Client: My target is a YlxR domain-containing protein from Meiothermus: MPGKHIPIRQCVACRTRRPKRELLRIVLGEAGPVIDPTGRRPGRGAYVCPDNPECWSEKKLRRFAGAKATELSQALRTLLEGLLPRPS

The starting nanobody is: EVQLQASGGGLVQAGGSLRLSCAASGSSFKPIYMAWYRQSPGKERELVAKSIGGRTIYADSVKGRFTISNDAAKNTVDLQMNSLKPEDTAVYYCNAFVSLLSTDDGVFEHVWGQGTQVTVSS

Backbone model:
């Protein structure tokens, strides 16, 4: 059961407001974007929909990530579209 | 704890069809995507088909022959495999990427089902 309240965050790509627990956290560091699926990495987080491929496009991410939008788009697509999981 | 149960494998002649089914069960989770992978002996596991956000992704080798479909109400994903070829012989694995809803923070993880053998005889 959820707690008494559910934190809400806005996807940086599509601007939709959703429960924080449904959004994939991203931390932009000096070494580039880091996807944070557990939410435990230090730093100011941003959030993106993990279930809408249009939210991973470079174009939609540019306002948030600027020059790093291509790198972030590639990292998201690698995690969510094309990354081959290792066998057991 | 989220678990995946896959079924529908078997032996079929070339040109035949099979339908694989995978169901996700557990408490307090939401599937983000569900997918089918396969692994032939001596080869790495490869993506066959993925259903994510109302979109589908297929390996080139199966396009036009395989169809992935999901039922979000039942947390199931099926793979309809038509026009099967001997090179489709593999162990097929169901995979899901899920959000765990037991906390206010987003926690995501991959879950794998047990494989189901598909054998296509020539």
């Amino acid at each position: 059961m959820p707690g008494k309240h559910i934190p809400i965050r806005q996807c940086v790509a599509c601007r939709t407001r959703r429960p924080k627990r449904e959004l994939l956290r991203i931390v932009l560091g000096e070494a580039g974007p880091v996807i944070d699926p557990t939410g435990r990495r230090p730093g100011r987080g941003a959030y993106v929909c993990p279930d809408n491929p249009e939210c991973w496009s470079e174009k939609k991410l540019r306002r948030f990530a600027g020059a790093k939008a291509t790198e972030l788009s590639q990292a998201l697509r690698t995690l969510l579209e094309g990354l081959l999981p290792r066998p057991s | 704890e989220v678990q995946l149960q896959a079924s529908g494998g078997g032996l079929v002649q070339a040109g035949g069809s099979l339908r694989l089914s995978c169901a996700a069960s557990g408490s307090s989770f939401k599937p983000i995507y569900m997918a089918w992978y396969r692994q032939s002996p001596g080869k790495e596991r490869e993506l066959v088909a993925k259903s994510i956000g109302g979109r589908t992704i297929y390996a080139d080798s199966v396009k036009g022959r395989f169809t992935i479909s999901n039922d979000a109400a039942k947390n199931t994903v099926d793979l309809q495999m038509n026009s099967l070829k001997p090179e489709d012989t593999a162990v097929y694995y169901c995979n899901a990427f899920v959000s765990l809803l037991s906390t206010d923070d987003g926690v995501f993880e991959h879950v794998w089902g047990q494989g189901t053998q598909v054998t296509v005889s020539s």

How does it sit?

Consultant: Every structure and binding change here is computed from modelled interfaces, not measured. Numbering runs sequentially along each chain.

In the binder's CDR3, F108 rests against target L23, L24, P37 and P50, while D105 forms a salt bridge with target K20. Binder Y33, I52 and F97 gather around target L80, and binder K50 hydrogen-bonds to the target backbone at L80 and E81.

Client: What do the binder replacements R55→K, T103→G and D105→E do?

Consultant: They are expected to enhance affinity, and become the baseline. E105 keeps the bridge to target K20 and adds target R25, G39 and Y47, plausibly through its longer reach. K55 trades packing on target P53 for a bridge to E54. Credit belongs to the group.

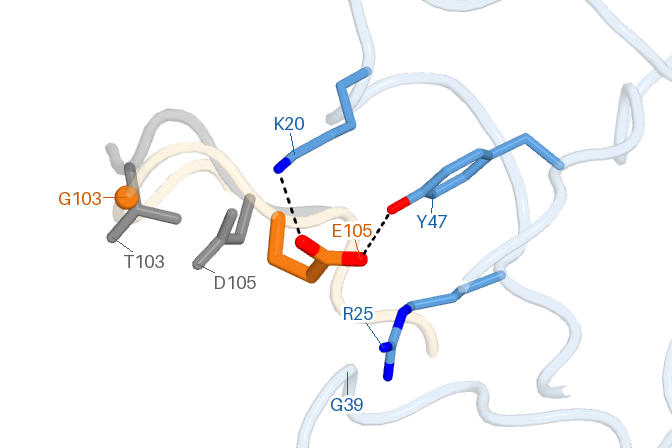
D105→E and T103→G near target K20, R25 and Y47, with old side chains gray, new ones orange and target residues blue. Each close-up shows one of several predicted models, with close polar atoms joined by dashes; a bond that most other predictions lack is treated as absent in the text.

Client: And N95→L, D104→N and E105→L?

Consultant: These are predicted to destabilize the complex greatly. No reliable pose emerges, so the cause is uncertain, though leucine cannot replace E105's salt bridges to target K20 and R25.

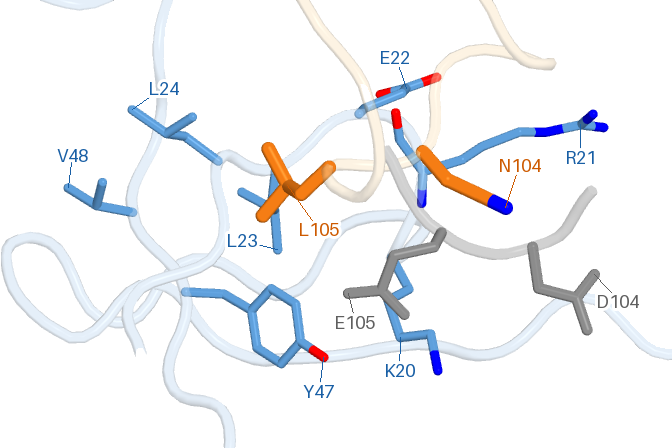
E105→L and D104→N overlaid on the baseline pose, near target K20, R21 and Y47.

Client: What about K30→Y and L101→I?

Consultant: Expected affinity is reduced. Y30 gains a hydrogen bond to target R18 and I101 packs against target R21, but binder E105 loses target R25 and G39, which may outweigh those gains.

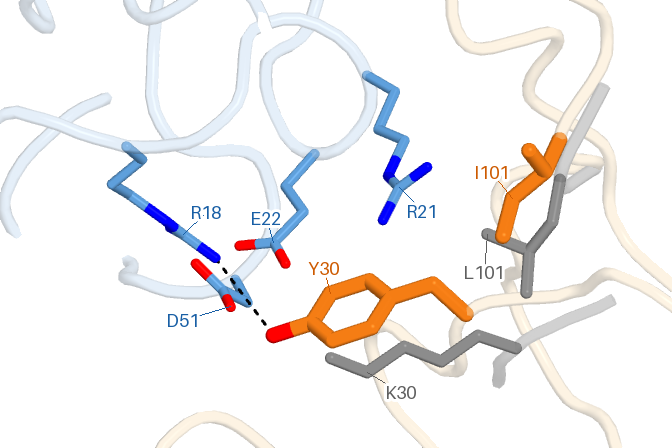
K30→Y and L101→I beside target R18, R21 and E22.

Client: How do G53→S, G103→E and D104→E fare?

Consultant: The prediction is a destabilized complex. E104 keeps the charge but loses D104's packing on target P7 and backbone bond to R21. Binder K55 and E105 each lose a salt bridge too.

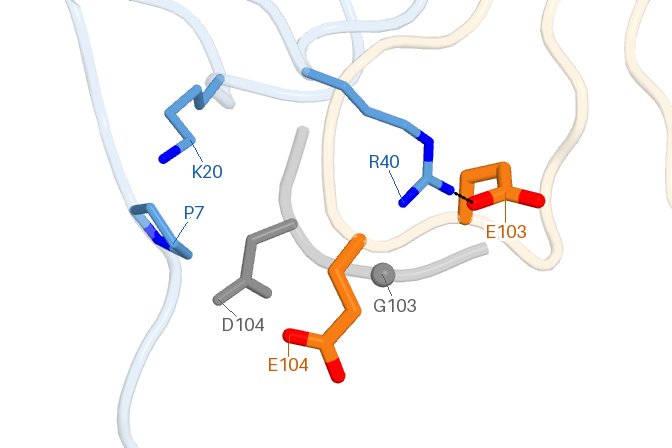
D104→E and G103→E with target P7, K20 and R40.

Client: And T56→I, D104→Y and G106→S?

Consultant: This round is expected to enhance affinity greatly, and becomes the baseline. Y104 gives up a backbone bond to target R21 but covers I6 as well as P7, nonpolar residues that suit a ring. Where glycine only grazed the surface, S106 nestles against target K20 and Y47 and hydrogen-bonds to the L23 backbone. I56 makes no lasting contact.

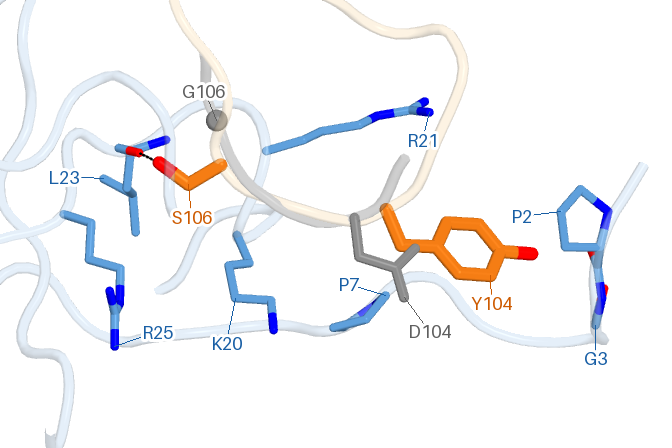
G106→S and D104→Y among target P7, K20 and L23.

Client: What happens with K55→R, Y104→D and S106→G?

Consultant: Predicted affinity is sharply reduced. R55 makes the same contacts as K55, which points toward the other two reversals: D104 loses target I6, and G106 loses serine's packing and hydrogen bond.

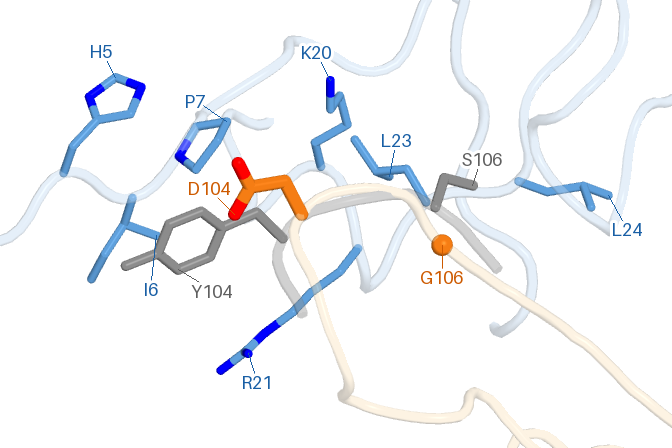
S106→G and Y104→D near target I6, P7 and L23.

Client: And K50→Q, L101→Q and V107→Y?

Consultant: Strong destabilization is predicted, with no dependable pose. Baseline K50 bonds to the target backbone at L80 and G82, where neutral glutamine may substitute poorly.

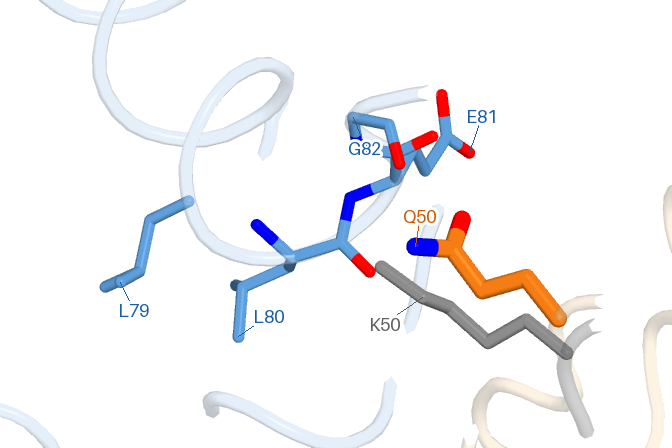
K50→Q superimposed on the baseline pose, beside target L80, E81 and G82.

Client: What of F97→V, Y104→W and H110→F?

Consultant: They are expected to reduce affinity severely. The placement is too uncertain to interpret, although valine offers less surface than F97 for covering target L79 and L80.

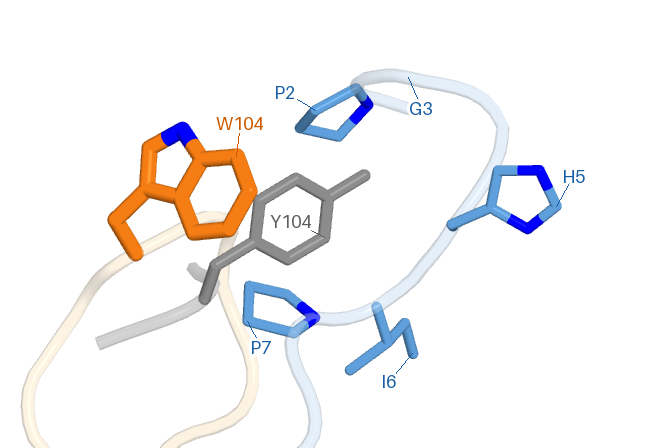
Y104→W overlaid on the baseline pose, near target I6 and P7.

Client: How about G103→R, E105→D and S106→G?

Consultant: The modelled complex is greatly destabilized. R103 loses a backbone bond to target R21, D105 loses the bridge to target K20, and G106 loses the bond to target L23. Keeping the negative charge does not by itself preserve the bridge.

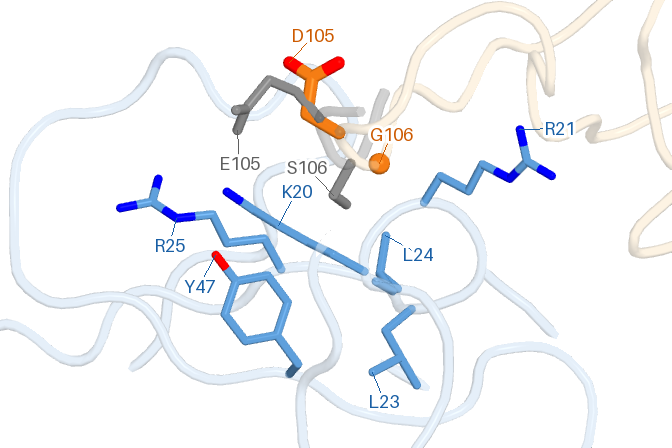
S106→G and E105→D with target K20, L23 and Y47.

Client: And G53→S, G103→Y and Y104→W?

Consultant: A large reduction in affinity is expected. Y103 leaves target R21 for the target's N-terminal residues, and W104 exchanges target I6 for P2. The pose shifts, and the binder framework loses target L83 and P85, so the new contacts may come at the expense of distant ones.

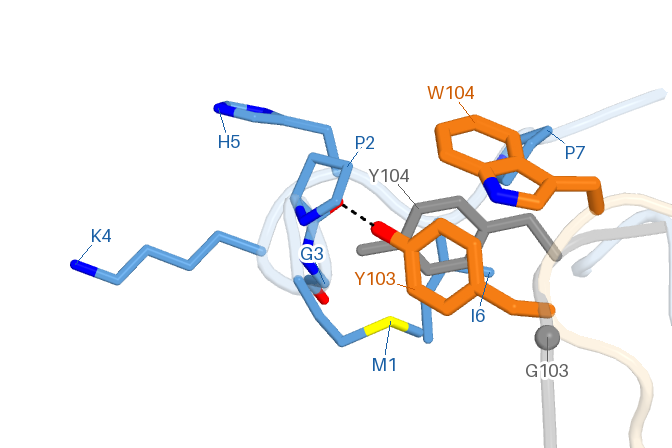
G103→Y and Y104→W beside target M1 through P7.

Client: What follows from F97→Q, L100→F and S106→T?

Consultant: They are predicted to destabilize the complex heavily, leaving no trustworthy pose. Polar glutamine may suit target L79 and L80 poorly, or threonine's extra methyl may crowd serine's site.

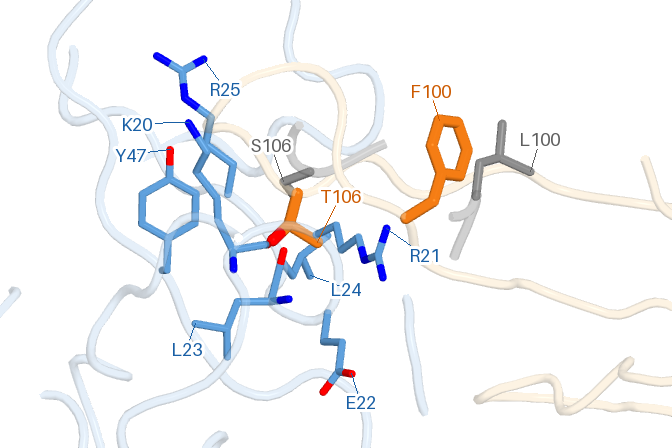
S106→T and L100→F placed on the baseline pose, near target K20, R21 and Y47.

Client: And K50→S with V107→I?

Consultant: Expected affinity is much reduced, and the pose is uncertain. Serine is probably too short for lysine's bonds to the target backbone, but I107 could also contribute.

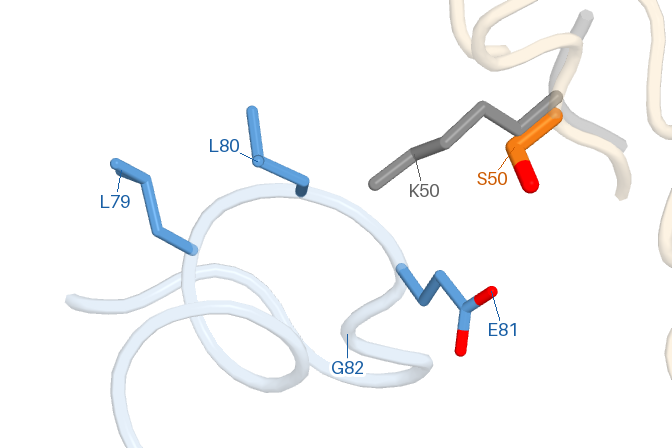
K50→S overlaid on the baseline pose, beside target L80 and G82.

Client: What about Y33→R and I52→F?

Consultant: The pair is predicted to destabilize the complex markedly. R33 still reaches target L80, but F52 leaves target W56 and L80 for D51 and P53, suggesting the ring does not fit isoleucine's niche. Binder K50 also loses its bond to target L80.

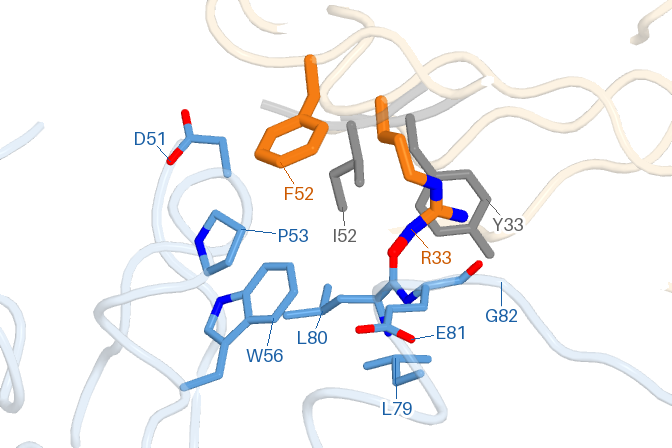
I52→F and Y33→R among target D51, P53, W56 and L80.

Client: And P31→V with H110→M?

Consultant: These are predicted to stabilize the complex, and join the baseline. Their own contacts do not explain it: position 31 has no steady partner, and 110 still only brushes target L79. Elsewhere, binder K50 swaps its bond to target G82 for one to E81.

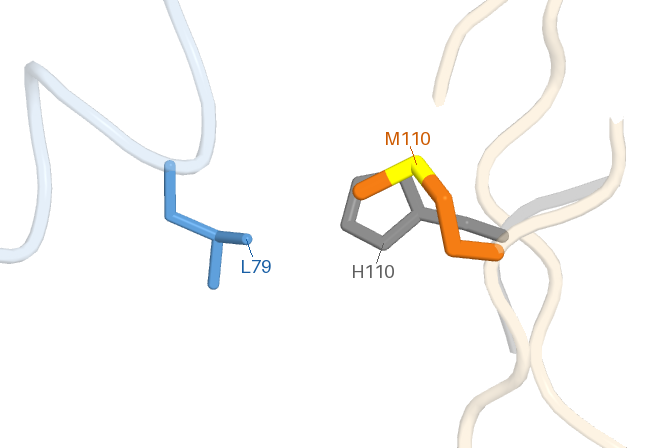
H110→M beside target L79.

Client: How do I52→V, Y104→F and E105→L compare?

Consultant: They are expected to reduce affinity steeply. The smaller V52 loses target L80, F104 moves from target I6 and P7 to H5, and uncharged L105 forfeits the bridge to target K20.

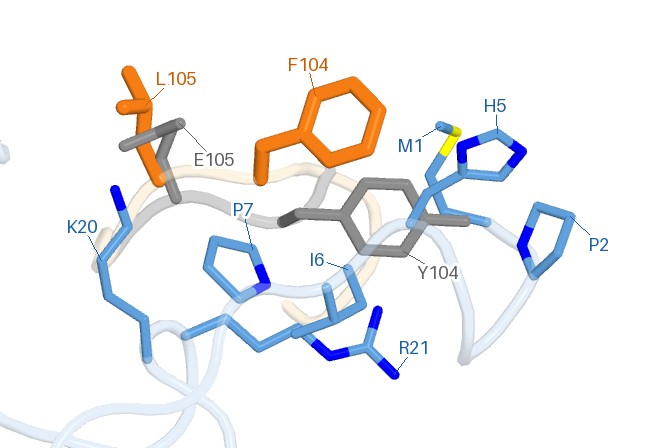
Y104→F and E105→L near target H5, I6, P7 and K20.

Client: And Y33→G, I57→P and S106→G?

Consultant: Major destabilization is predicted. G33 loses target L80, P57 loses target E81 and L83, and G106 lacks the hydroxyl for bonding to the target backbone at L23 and R25.

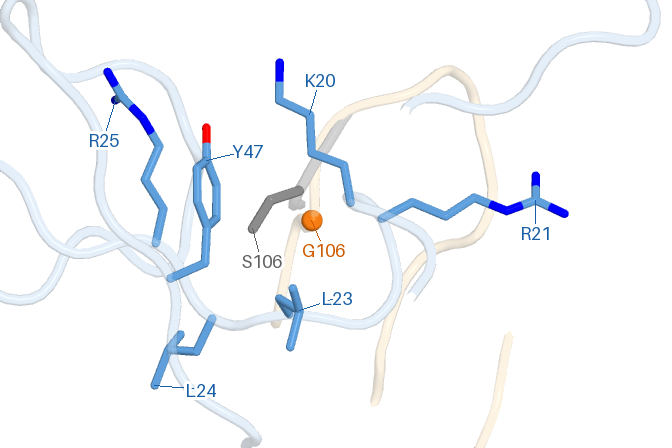
S106→G with target L23, R25 and Y47.

Client: What do K50→T, I57→N and V107→T give?

Consultant: Greatly reduced predicted affinity, without a credible pose. Short polar side chains may fail to replace the contacts of K50 and I57 around target L80, E81 and L83.

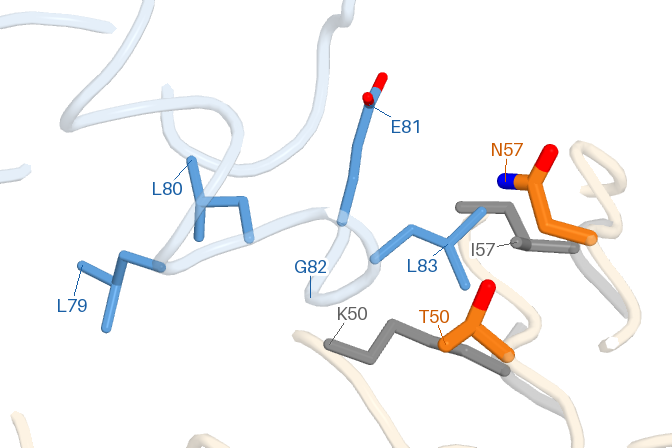
K50→T and I57→N superimposed on the baseline pose, near target L80, E81 and L83.

Client: And V107→I with F108→Y?

Consultant: This round is predicted to destabilize the complex severely, and no pose is convincing. Tyrosine's hydroxyl may suit the target leucines and prolines around F108 poorly. However, every round replacing V107 loses a reliable pose, so that lightly contacting residue may matter too.

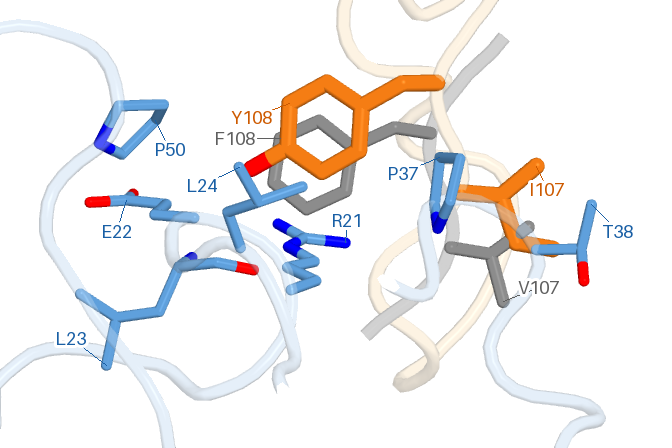
F108→Y and V107→I overlaid on the baseline pose, among target L23, L24, P37 and P50.

Client: What about L101→S and E105→V?

Consultant: They are expected to reduce affinity greatly. There is no dependable pose to read, but they remove the leucine lying against target R21 and the charge paired with target K20.

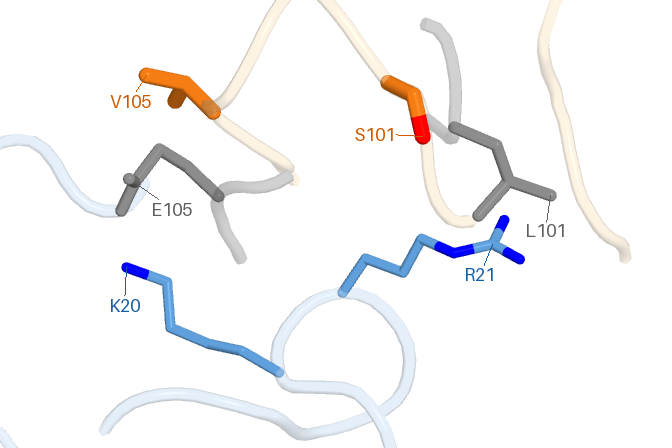
E105→V and L101→S placed on the baseline pose, beside target K20 and R21.

Client: Which design comes out best?

Consultant: The one carrying P31→V, R55→K, T56→I, T103→G, D104→Y, D105→E, G106→S and H110→M, which together are expected to enhance affinity greatly over the start: EVQLQASGGGLVQAGGSLRLSCAASGSSFKVIYMAWYRQSPGKERELVAKSIGGKIIYADSVKGRFTISNDAAKNTVDLQMNSLKPEDTAVYYCNAFVSLLSGYESVFEMVWGQGTQVTVSS

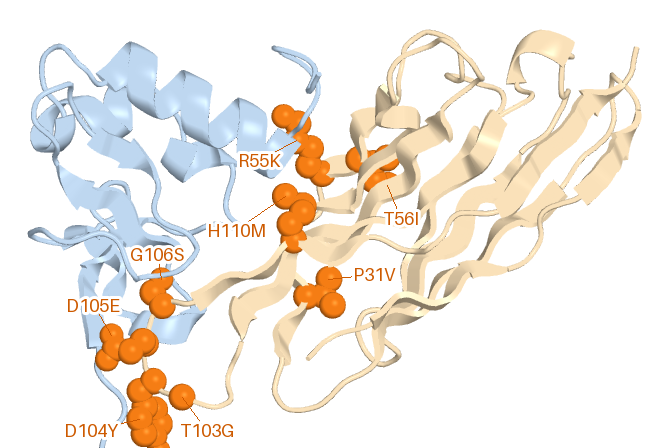
The final complex, with the target pale blue, the binder pale orange and side chains that differ from the start as orange spheres.

Client: So what does this target want from a binder?

Consultant: The predictions favor a CDR3 with glycine at 103, tyrosine at 104 against target I6 and P7, glutamate at 105 for target K20, serine at 106 for the target backbone, and phenylalanine at 108 among the target's leucines and prolines. Around target L80 and L83, they favor hydrophobic packing from binder Y33, I52, I57 and F97, with binder K50 reaching backbone oxygens.

They disfavor bulk at binder 103, losing the charge at 105, glycine at 106, and replacing K50, F97 or V107. Because the replacements come in groups, each single-position preference remains an inference.